Design review of an antibody Fv against beta-2-microglobulin

The target is beta-2-microglobulin from Ictalurus punctatus.

Target sequence: KESPPKIQVYSRNPGEFGKENTLICHVSDFHPPDITIDLLKNGEVIPNAEQTDLAFEKGWKFHLTKSVSFTPTSNDKFTCRVRHLKETKNISWEPDM

Starting Fv, with heavy (HC) and light (LC) chains each numbered sequentially: VH: QVQLQESGPGLVKPSETLSLTCTVSGFSLSDYFFHWVRQAPGKGLEWLGVIISRGYTIYNTPFTSRLTISVDTSKNQFSLKLSSVTAADTAVYYCARDNDEDSFHWGQGTLVTVSS VL: EIVLTQSPDFQSVTPKEKVTITCRASQSVSNYLHWYQQKPDQSPKLLIKHASELDSGIPSRFSGSGSGTDFTLTINSLEAEDAATYYCQQGYSDPITFGQGTKLEIK

The two are predicted to dock like this:
């Protein structure tokens, strides 16, 4: 049965500008497992992101985490773009909210 | 009626790679999840892994370093390769389809014996 | 990993008697618990899906009950053809796991 993804965007450490950090997008509770997750800086895909192996719980609801190293600045917008079942969701990273 | 048929060599030498194919008839591979399960003689059932419609795989933890499950959509087949086999890998190997969310419909199984 | 423990491991039974097999999960699997019958030299055959739903073509003497961690397969009037090994399987989360099996023989 189809289930849309739940999306959480956060950083590993508090979002201090100018400090190296990790941008994390955790995507959960989705079915079917076909999904695309991109981490974006100002609309462009950040290279070298890592993604966990696909896993499921609760009867074939899947979860994935995608992460990448970054150094945030106040002028940059970071987003997680998730495409699932022809729908696209964009969730912005909110530093220290 | 959907049919699943395992095929491959019945005898494999230790340290070599066990290779099996499951041929699927009556539907497209993209519509379902496909599993491999094995059963050592006189023993219980052991799930090896699943391949999902876009070619994503999930493997049971003990097998992550030795197991590859793959799909050939042009032949309507999916395959299992298990490397570095030992006598402990002797078993009947079943392919299975999951179309009721998480219950299985099974192929007939094929015995693979690992012996010199 | 969710461990499924069946009870008993083995039971010798008389035809026409009621037989009960249990399956206990190490953590909740909700109703994602299935039962299979396996006769010698045959593939497992789905009997009960989602704890209590009889698969198509399965005789009504088979029934399943339970939710969460404790599940039961019942054969209300055993027939000679029911001599087999029975397995529970959870499909709640990876890795998919099976119980160790319960072998039924006819006295």

Every structure and binding outcome here is a computed prediction, and nothing has been measured.

1. The first variant makes three changes to the starting Fv: HC Asp100Glu, LC Gly91Thr and LC Asp94Ser. HC Asp100, in CDR-H3, has no consistent target contact. In CDR-L3, LC Gly91 grazes target Phe56 and Gly59, while LC Asp94 rests against Phe56 and hydrogen-bonds to its backbone. The set is predicted to improve binding and becomes the parent sequence, the basis for further changes. The LC contacts persist, HC Glu100 hydrogen-bonds to target His31, and HC Ile58 picks up target Ala55. Glutamate's longer reach may help, though its effect is not isolated.

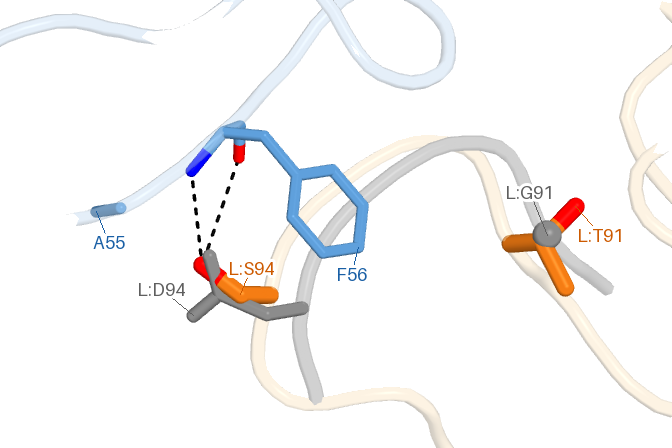
LC Asp94Ser and Gly91Thr beside target Ala55 and Phe56, with old side chains gray, new ones orange and target residues blue. Here and below, any dashes link polar atoms that lie close in one sampled model; the discussion ignores those that don't recur across predictions.

2. HC Ile52Leu and Arg54Leu, in CDR-H2, are combined with HC Asp98Asn in CDR-H3. Ile52 sits against target Pro33, while Arg54 and Asp98 only brush target Asp34 and Trp60, respectively. Predicted binding is about the same, and the parent sequence stays. HC Leu52 reaches target Phe62 as well as Pro33, and HC Leu54 lies against Asp34. HC His35 loses its packing with Trp60, which may offset the gains.

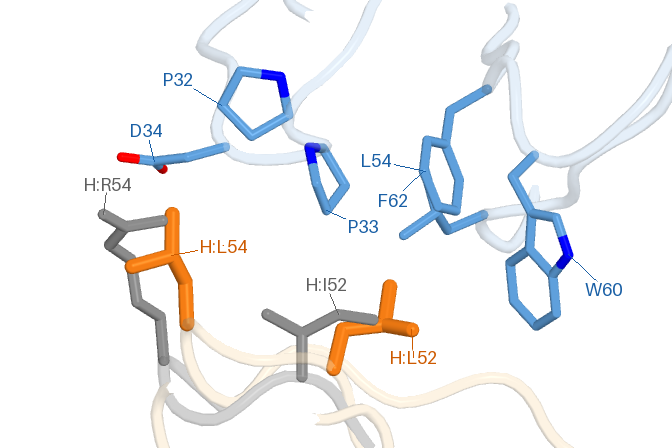
HC Ile52Leu and Arg54Leu with target Pro33, Asp34, Trp60 and Phe62.

3. This variant carries HC Ile52Val, HC Tyr56Pro and LC Tyr32Phe. HC Ile52 contacts target Pro33, HC Tyr56 in the same loop covers target Asp34 and Leu54, and LC Tyr32 in CDR-L1 meets target Lys58 and Gly59. The changes are computed to be neutral and are not kept. HC Val52 holds Pro33, HC Pro56 adds it to the tyrosine's partners, and LC Phe32 retains only Gly59. Largely preserved nonpolar contact may explain the tolerance.

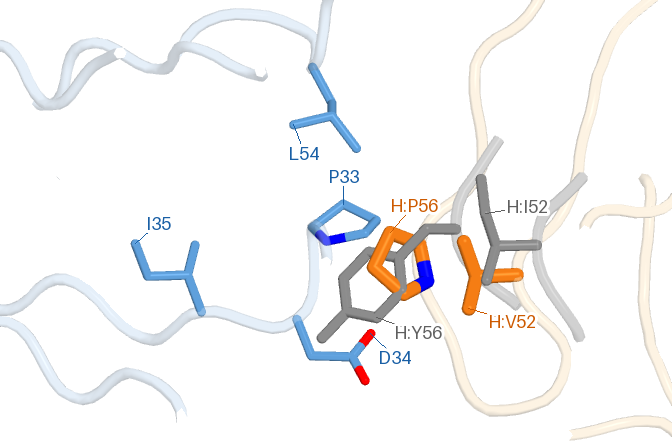
HC Tyr56Pro and Ile52Val near target Pro33, Asp34 and Leu54.

4. HC Tyr56Val replaces the ring over target Asp34 and Leu54, while HC Asp98Met and Asp102Trp replace two CDR-H3 acids at the edge of target Trp60. The combination is computed to be unfavorable and is dropped. Both new CDR-H3 side chains pack against Trp60, but HC Val56 touches only target Pro33, HC Ile52 loses that proline, and LC Tyr92 loses its backbone hydrogen bond to target Lys58. Added bulk around Trp60 may unsettle the neighboring loops.

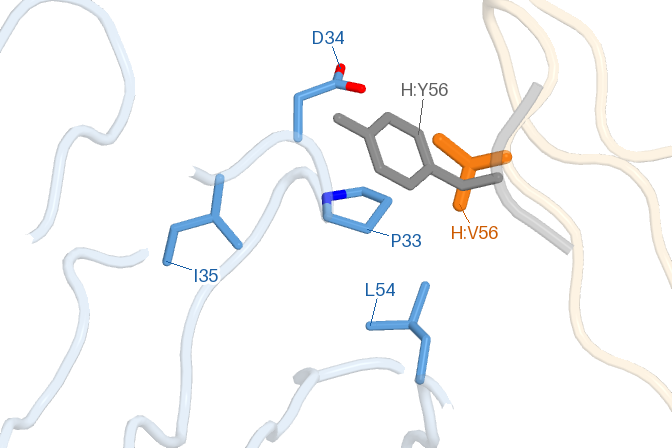
HC Tyr56Val beside target Pro33, Asp34 and Leu54.

5. The changes are HC Val50Met, Arg54His and Asp98Ile. Val50, in CDR-H2, and Asp98 skim target Trp60, and Arg54 skims target Asp34. The prediction shows little difference in binding, so the parent sequence stands. HC Met50 and Ile98 both settle against Trp60 as HC His35 gives up its contact there, and HC His54 remains peripheral. The variant seems to exchange one way of surrounding the tryptophan for another.

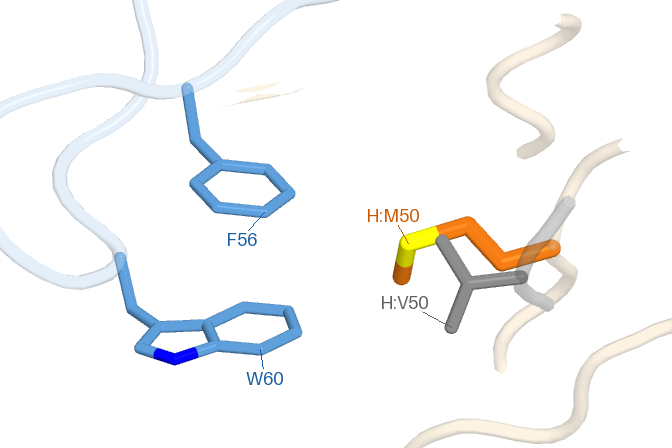
HC Val50Met with target Phe56 and Trp60.

6. HC Ser53Glu, Arg54Leu and Tyr56His all fall in CDR-H2. Ser53 has no stable partner, Arg54 grazes target Asp34, and Tyr56 covers Asp34 and target Leu54. Computed binding is essentially unchanged, and nothing is carried forward. HC His56 keeps the tyrosine's contacts, adds target Pro33 and hydrogen-bonds to Asp34, while HC Leu54 makes no lasting contact. HC Glu53 also reaches Pro33, but its negative charge lies close to Asp34, and repulsion may cancel the benefit.

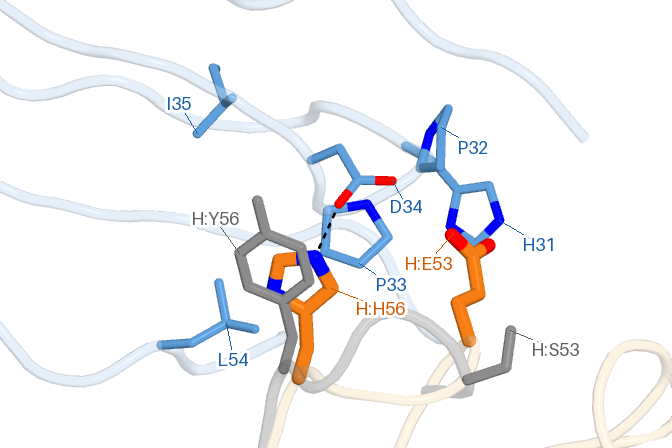
HC Tyr56His and Ser53Glu near target Pro33, Asp34 and Leu54.

7. HC Phe33Ile is paired with HC Asp98Val. Phe33, in CDR-H1, lies against target Trp60, which Asp98 touches only lightly. The pair is predicted to impair binding and is set aside. HC Ile33 still meets Trp60 and HC Val98 stays marginal, but CDR-H2 loses contacts with target Pro33, Leu54 and Ala55. A flat aromatic ring at HC 33 may seat the heavy chain better than a branched side chain does.

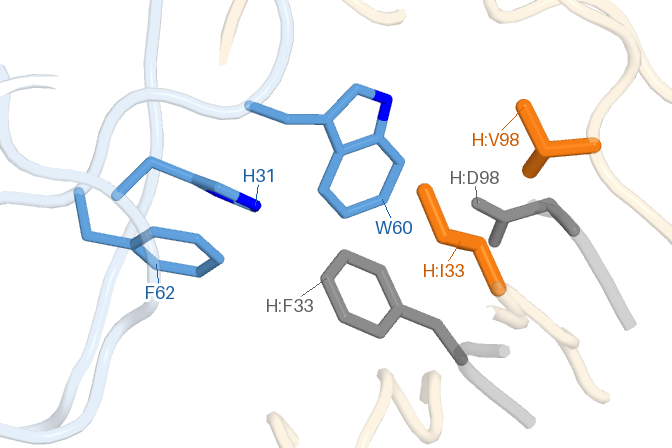
HC Phe33Ile and Asp98Val with target His31, Trp60 and Phe62.

8. Here HC Tyr56His joins HC Glu100Asp and LC Tyr32Phe. HC Tyr56 contacts target Asp34 and Leu54, HC Glu100 bonds to target His31, and LC Tyr32 meets target Lys58 and Gly59. The variant is computed to be level with the parent sequence, which is retained. HC Asp100 trades His31 for a backbone hydrogen bond with target Lys1, and LC Phe32 keeps both contacts. New hydrogen bonds from HC His56 and Ser53 to Asp34, and a salt bridge from HC Asp102 to Lys1, may compensate for the shorter acid.

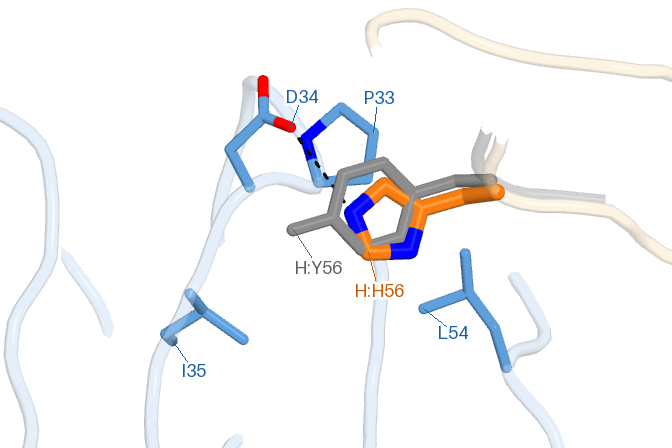
HC Tyr56His beside target Pro33, Asp34 and Leu54.

9. HC Phe33Met alters a partner of target Trp60, and HC Ile58Tyr alters the CDR-H2 residue lying among target Leu54, Ala55, Phe56 and Phe62. The computed effect is unfavorable, and neither change is kept. HC Met33 still touches Trp60. HC Tyr58 hydrogen-bonds to the Leu54 backbone but packs only with Phe56, and the LC loses contacts with target Gly59. Tyrosine may fit this hydrophobic patch poorly, although losing the ring at HC 33 could also matter.

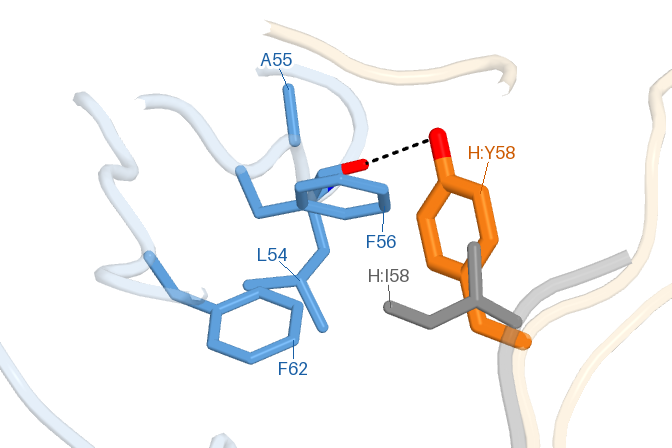
HC Ile58Tyr with target Leu54, Ala55, Phe56 and Phe62, the old binder overlaid on the new pose.

10. The variant combines HC Ile52Leu, Ser53Tyr and Ser103Gly. Ile52 touches target Pro33, and neither serine engages the target consistently. It is predicted to improve binding greatly and becomes the parent sequence. HC Leu52 spans Pro33 and target Phe62, and HC Tyr53 lies over target Pro32 and Pro33. HC Glu100 gains packing with target His31 and Trp60, and LC Tyr32 reaches Trp60 as HC His35 recedes. Leu52 makes the same contacts in variant 2 without a net gain, which points toward Tyr53, since aromatic rings pack well on proline. HC Gly103 makes no steady contact but could help by letting CDR-H3 adjust.

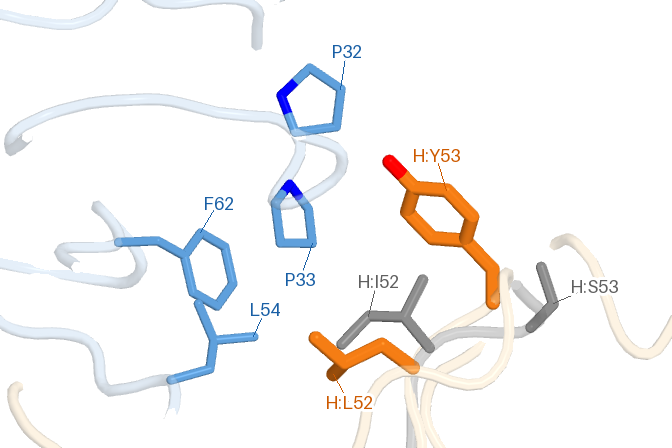
HC Ile52Leu and Ser53Tyr with target Pro32, Pro33, Leu54 and Phe62.

11. HC Tyr56Leu comes with LC Tyr32Ser and LC Ser94Phe. HC Tyr56 covers target Asp34 and Leu54, LC Tyr32 covers target Gly59 and Trp60, and LC Ser94 bonds to the backbone of target Phe56 through both its main chain and its hydroxyl. These changes are computed to be strongly unfavorable and are discarded. No reliable bound arrangement emerges, so new contacts cannot be assigned. Phenylalanine at LC 94 cannot make the hydroxyl's bond and may crowd the target, but two contacting rings are removed as well.

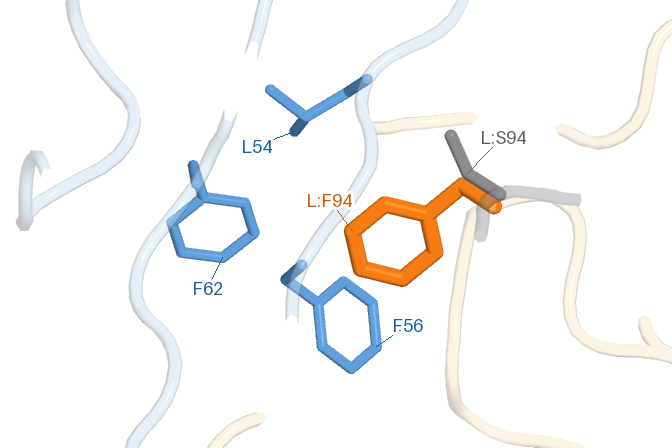
LC Ser94Phe near target Leu54, Phe56 and Phe62, the old binder overlaid on the new pose.

12. HC Tyr56Val is tried with LC Tyr92Gln and LC Ser94Leu. HC Tyr56 contacts target Asp34 and Leu54, LC Tyr92 leans on target Lys58 and pairs with the backbone there and at Gly59, and LC Ser94 bonds to target Phe56. The variant is predicted to impair binding severely and is not adopted. The modelled complex is again too uncertain to interpret. Like variant 11, it puts a bulky hydrophobe at LC 94 and an aliphatic residue at HC 56, so either could contribute.

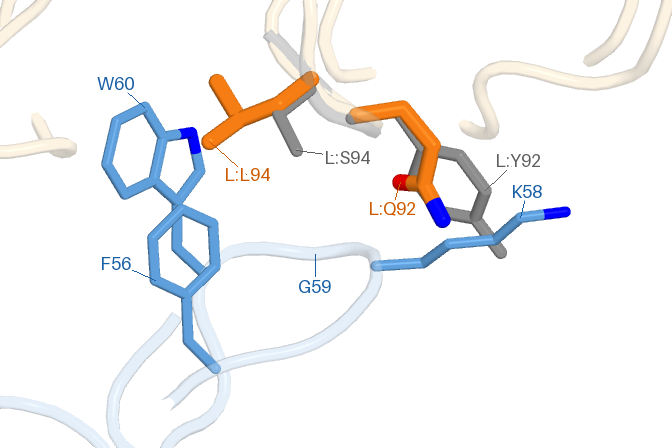
LC Tyr92Gln and Ser94Leu with target Phe56, Lys58, Gly59 and Trp60, the old binder overlaid on the new pose.

13. The changes are HC Tyr53Gly, Tyr56His and Glu100Asp. Tyr53 covers target Pro32 and Pro33, Tyr56 meets target Asp34 and Leu54, and Glu100 engages target His31 and Trp60. The computed result is highly unfavorable, leaving the parent sequence in place. HC His56 preserves its packing, but HC Gly53 leaves the prolines, HC Asp100 loses His31, and HC Arg54 loses a salt bridge to Asp34. Because His56 and Asp100 are tolerated in variant 8, removing Tyr53 is the likelier cause, though glutamate's reach may matter more in this parent sequence.

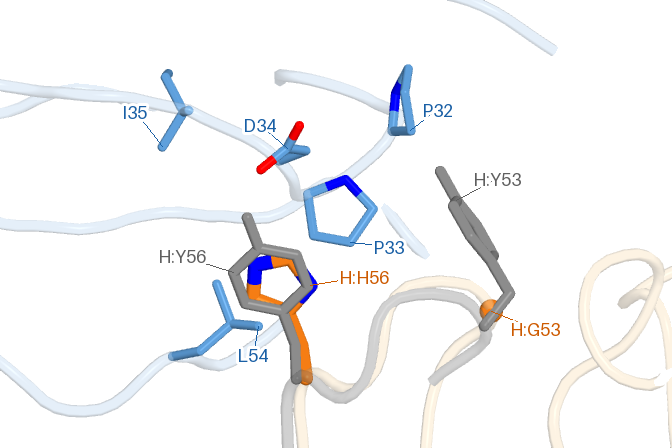
HC Tyr56His and Tyr53Gly near target Pro32, Pro33, Asp34 and Leu54.

14. HC Tyr56Pro, Asp98Asn and Glu100Pro are made together. Tyr56 rests on target Asp34 and Leu54, Asp98 brushes target Trp60, and Glu100 touches Trp60 and hydrogen-bonds to target His31. They are predicted to impair binding sharply and are dropped. HC Pro56 only grazes Leu54, HC Asn98 stays marginal, and HC Pro100 keeps the packing without the hydrogen bond. Pro56 and Asn98 each appear in an earlier neutral variant, so the lost bond or a constrained CDR-H3 backbone is a plausible cause, alongside the poorer fit of Pro56 here.

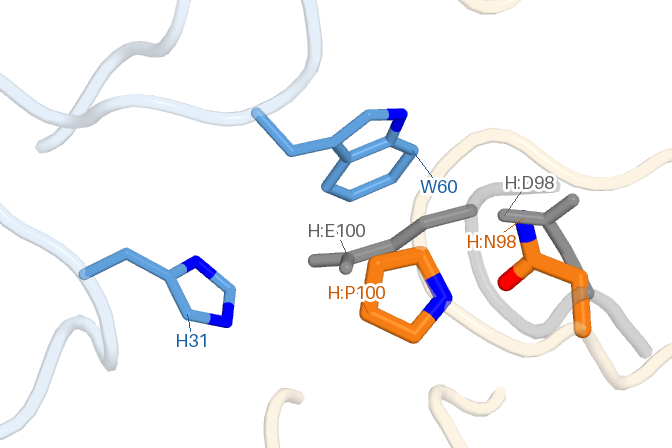
HC Glu100Pro and Asp98Asn with target His31 and Trp60.

15. This variant brings together HC His35Asn, LC Tyr32Leu and LC Tyr92Glu. HC His35, in CDR-H1, lightly touches target Trp60, LC Tyr32 covers target Gly59 and Trp60, and LC Tyr92 holds target Lys58 and Gly59. It is computed to be unfavorable and is not kept. HC Asn35 and LC Leu32 both fall short of Trp60, while LC Glu92 keeps the backbone pairing and adds hydrogen bonds to the same stretch. Those bonds apparently do not make up for reduced cover around the tryptophan.

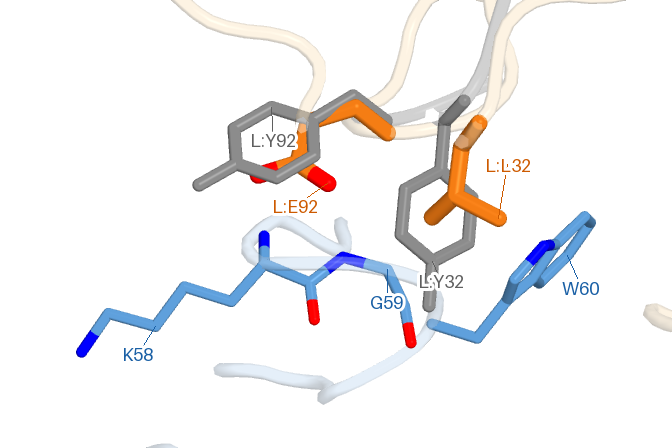
LC Tyr92Glu and Tyr32Leu beside target Lys58, Gly59 and Trp60.

16. HC Ile58Val is paired with LC Ser93Met. HC Ile58 lies against target Leu54 and Phe56, and LC Ser93 against target Glu57. The pair is predicted to impair binding greatly, so the parent sequence stays. Both new residues keep the same partners, and local contacts do not explain the result. Farther away, HC Glu100 loses target His31 and Trp60 while HC His35 and Val50 move onto Trp60, suggesting a shift in how the Fv sits.

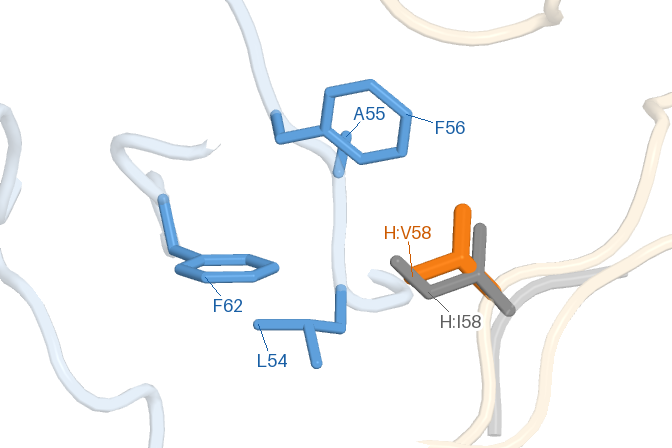
HC Ile58Val with target Leu54, Ala55, Phe56 and Phe62.

17. HC Phe33Tyr adds a hydroxyl to a ring touching target Trp60, and LC Tyr32Phe removes one from a ring touching target Gly59 and Trp60. The pair is computed to be favorable and is adopted. Both rings keep their partners, so the contacts offer no clear reason. LC Phe32 also appears in neutral variants 3 and 8, which hints at a contribution from HC Tyr33, but neither change is tested alone.

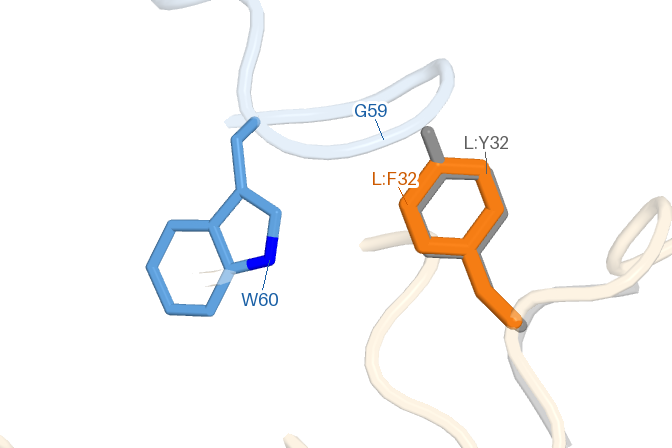
LC Tyr32Phe beside target Gly59 and Trp60.

Variant 17 is the best design overall and is predicted to bind far better than the starting Fv, with a confidently modelled interface. It carries HC Phe33Tyr, Ile52Leu, Ser53Tyr, Asp100Glu and Ser103Gly, and LC Tyr32Phe, Gly91Thr and Asp94Ser.

Final sequence: VH: QVQLQESGPGLVKPSETLSLTCTVSGFSLSDYYFHWVRQAPGKGLEWLGVILYRGYTIYNTPFTSRLTISVDTSKNQFSLKLSSVTAADTAVYYCARDNEEDGFHWGQGTLVTVSS VL: EIVLTQSPDFQSVTPKEKVTITCRASQSVSNFLHWYQQKPDQSPKLLIKHASELDSGIPSRFSGSGSGTDFTLTINSLEAEDAATYYCQQTYSSPITFGQGTKLEIK

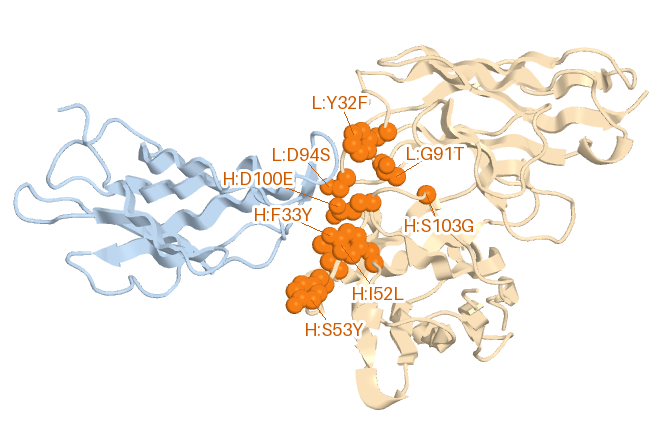
The whole final complex, with the target pale blue, the binder pale orange and side chains that differ from the start as orange spheres.

The predictions favor a binder that surrounds target Trp60, using aromatic rings at HC 33 and LC 32 with support from LC Thr91 and Ile96. Glutamate suits HC 100, where it both lies against Trp60 and hydrogen-bonds to target His31. CDR-L3 pairs with the backbone of target Phe56, Lys58 and Gly59 through LC Ser94 and Tyr92, and small polar residues appear preferable at LC 93 and 94.

In CDR-H2, the predictions favor aliphatic HC Leu52 and Ile58 on the hydrophobic surface of target Pro33, Leu54, Phe56 and Phe62. HC Arg54 and Tyr56 give target Asp34 a salt bridge and a hydrogen bond, although both positions tolerate substitution in an earlier parent sequence. Tyrosine also appears favored at HC 53, though its proline packing is not among the final model's main contacts.

The computed results argue against combinations that remove the ring at HC 33, HC 53 or LC 32, replace HC Ile58, put proline at HC 100, or enlarge LC 93 or 94. Each caution rests on changes made in groups. Extra hydrophobic bulk at HC 50, 98 or 102 can add contact with target Trp60, but brings no predicted gain in any variant tried.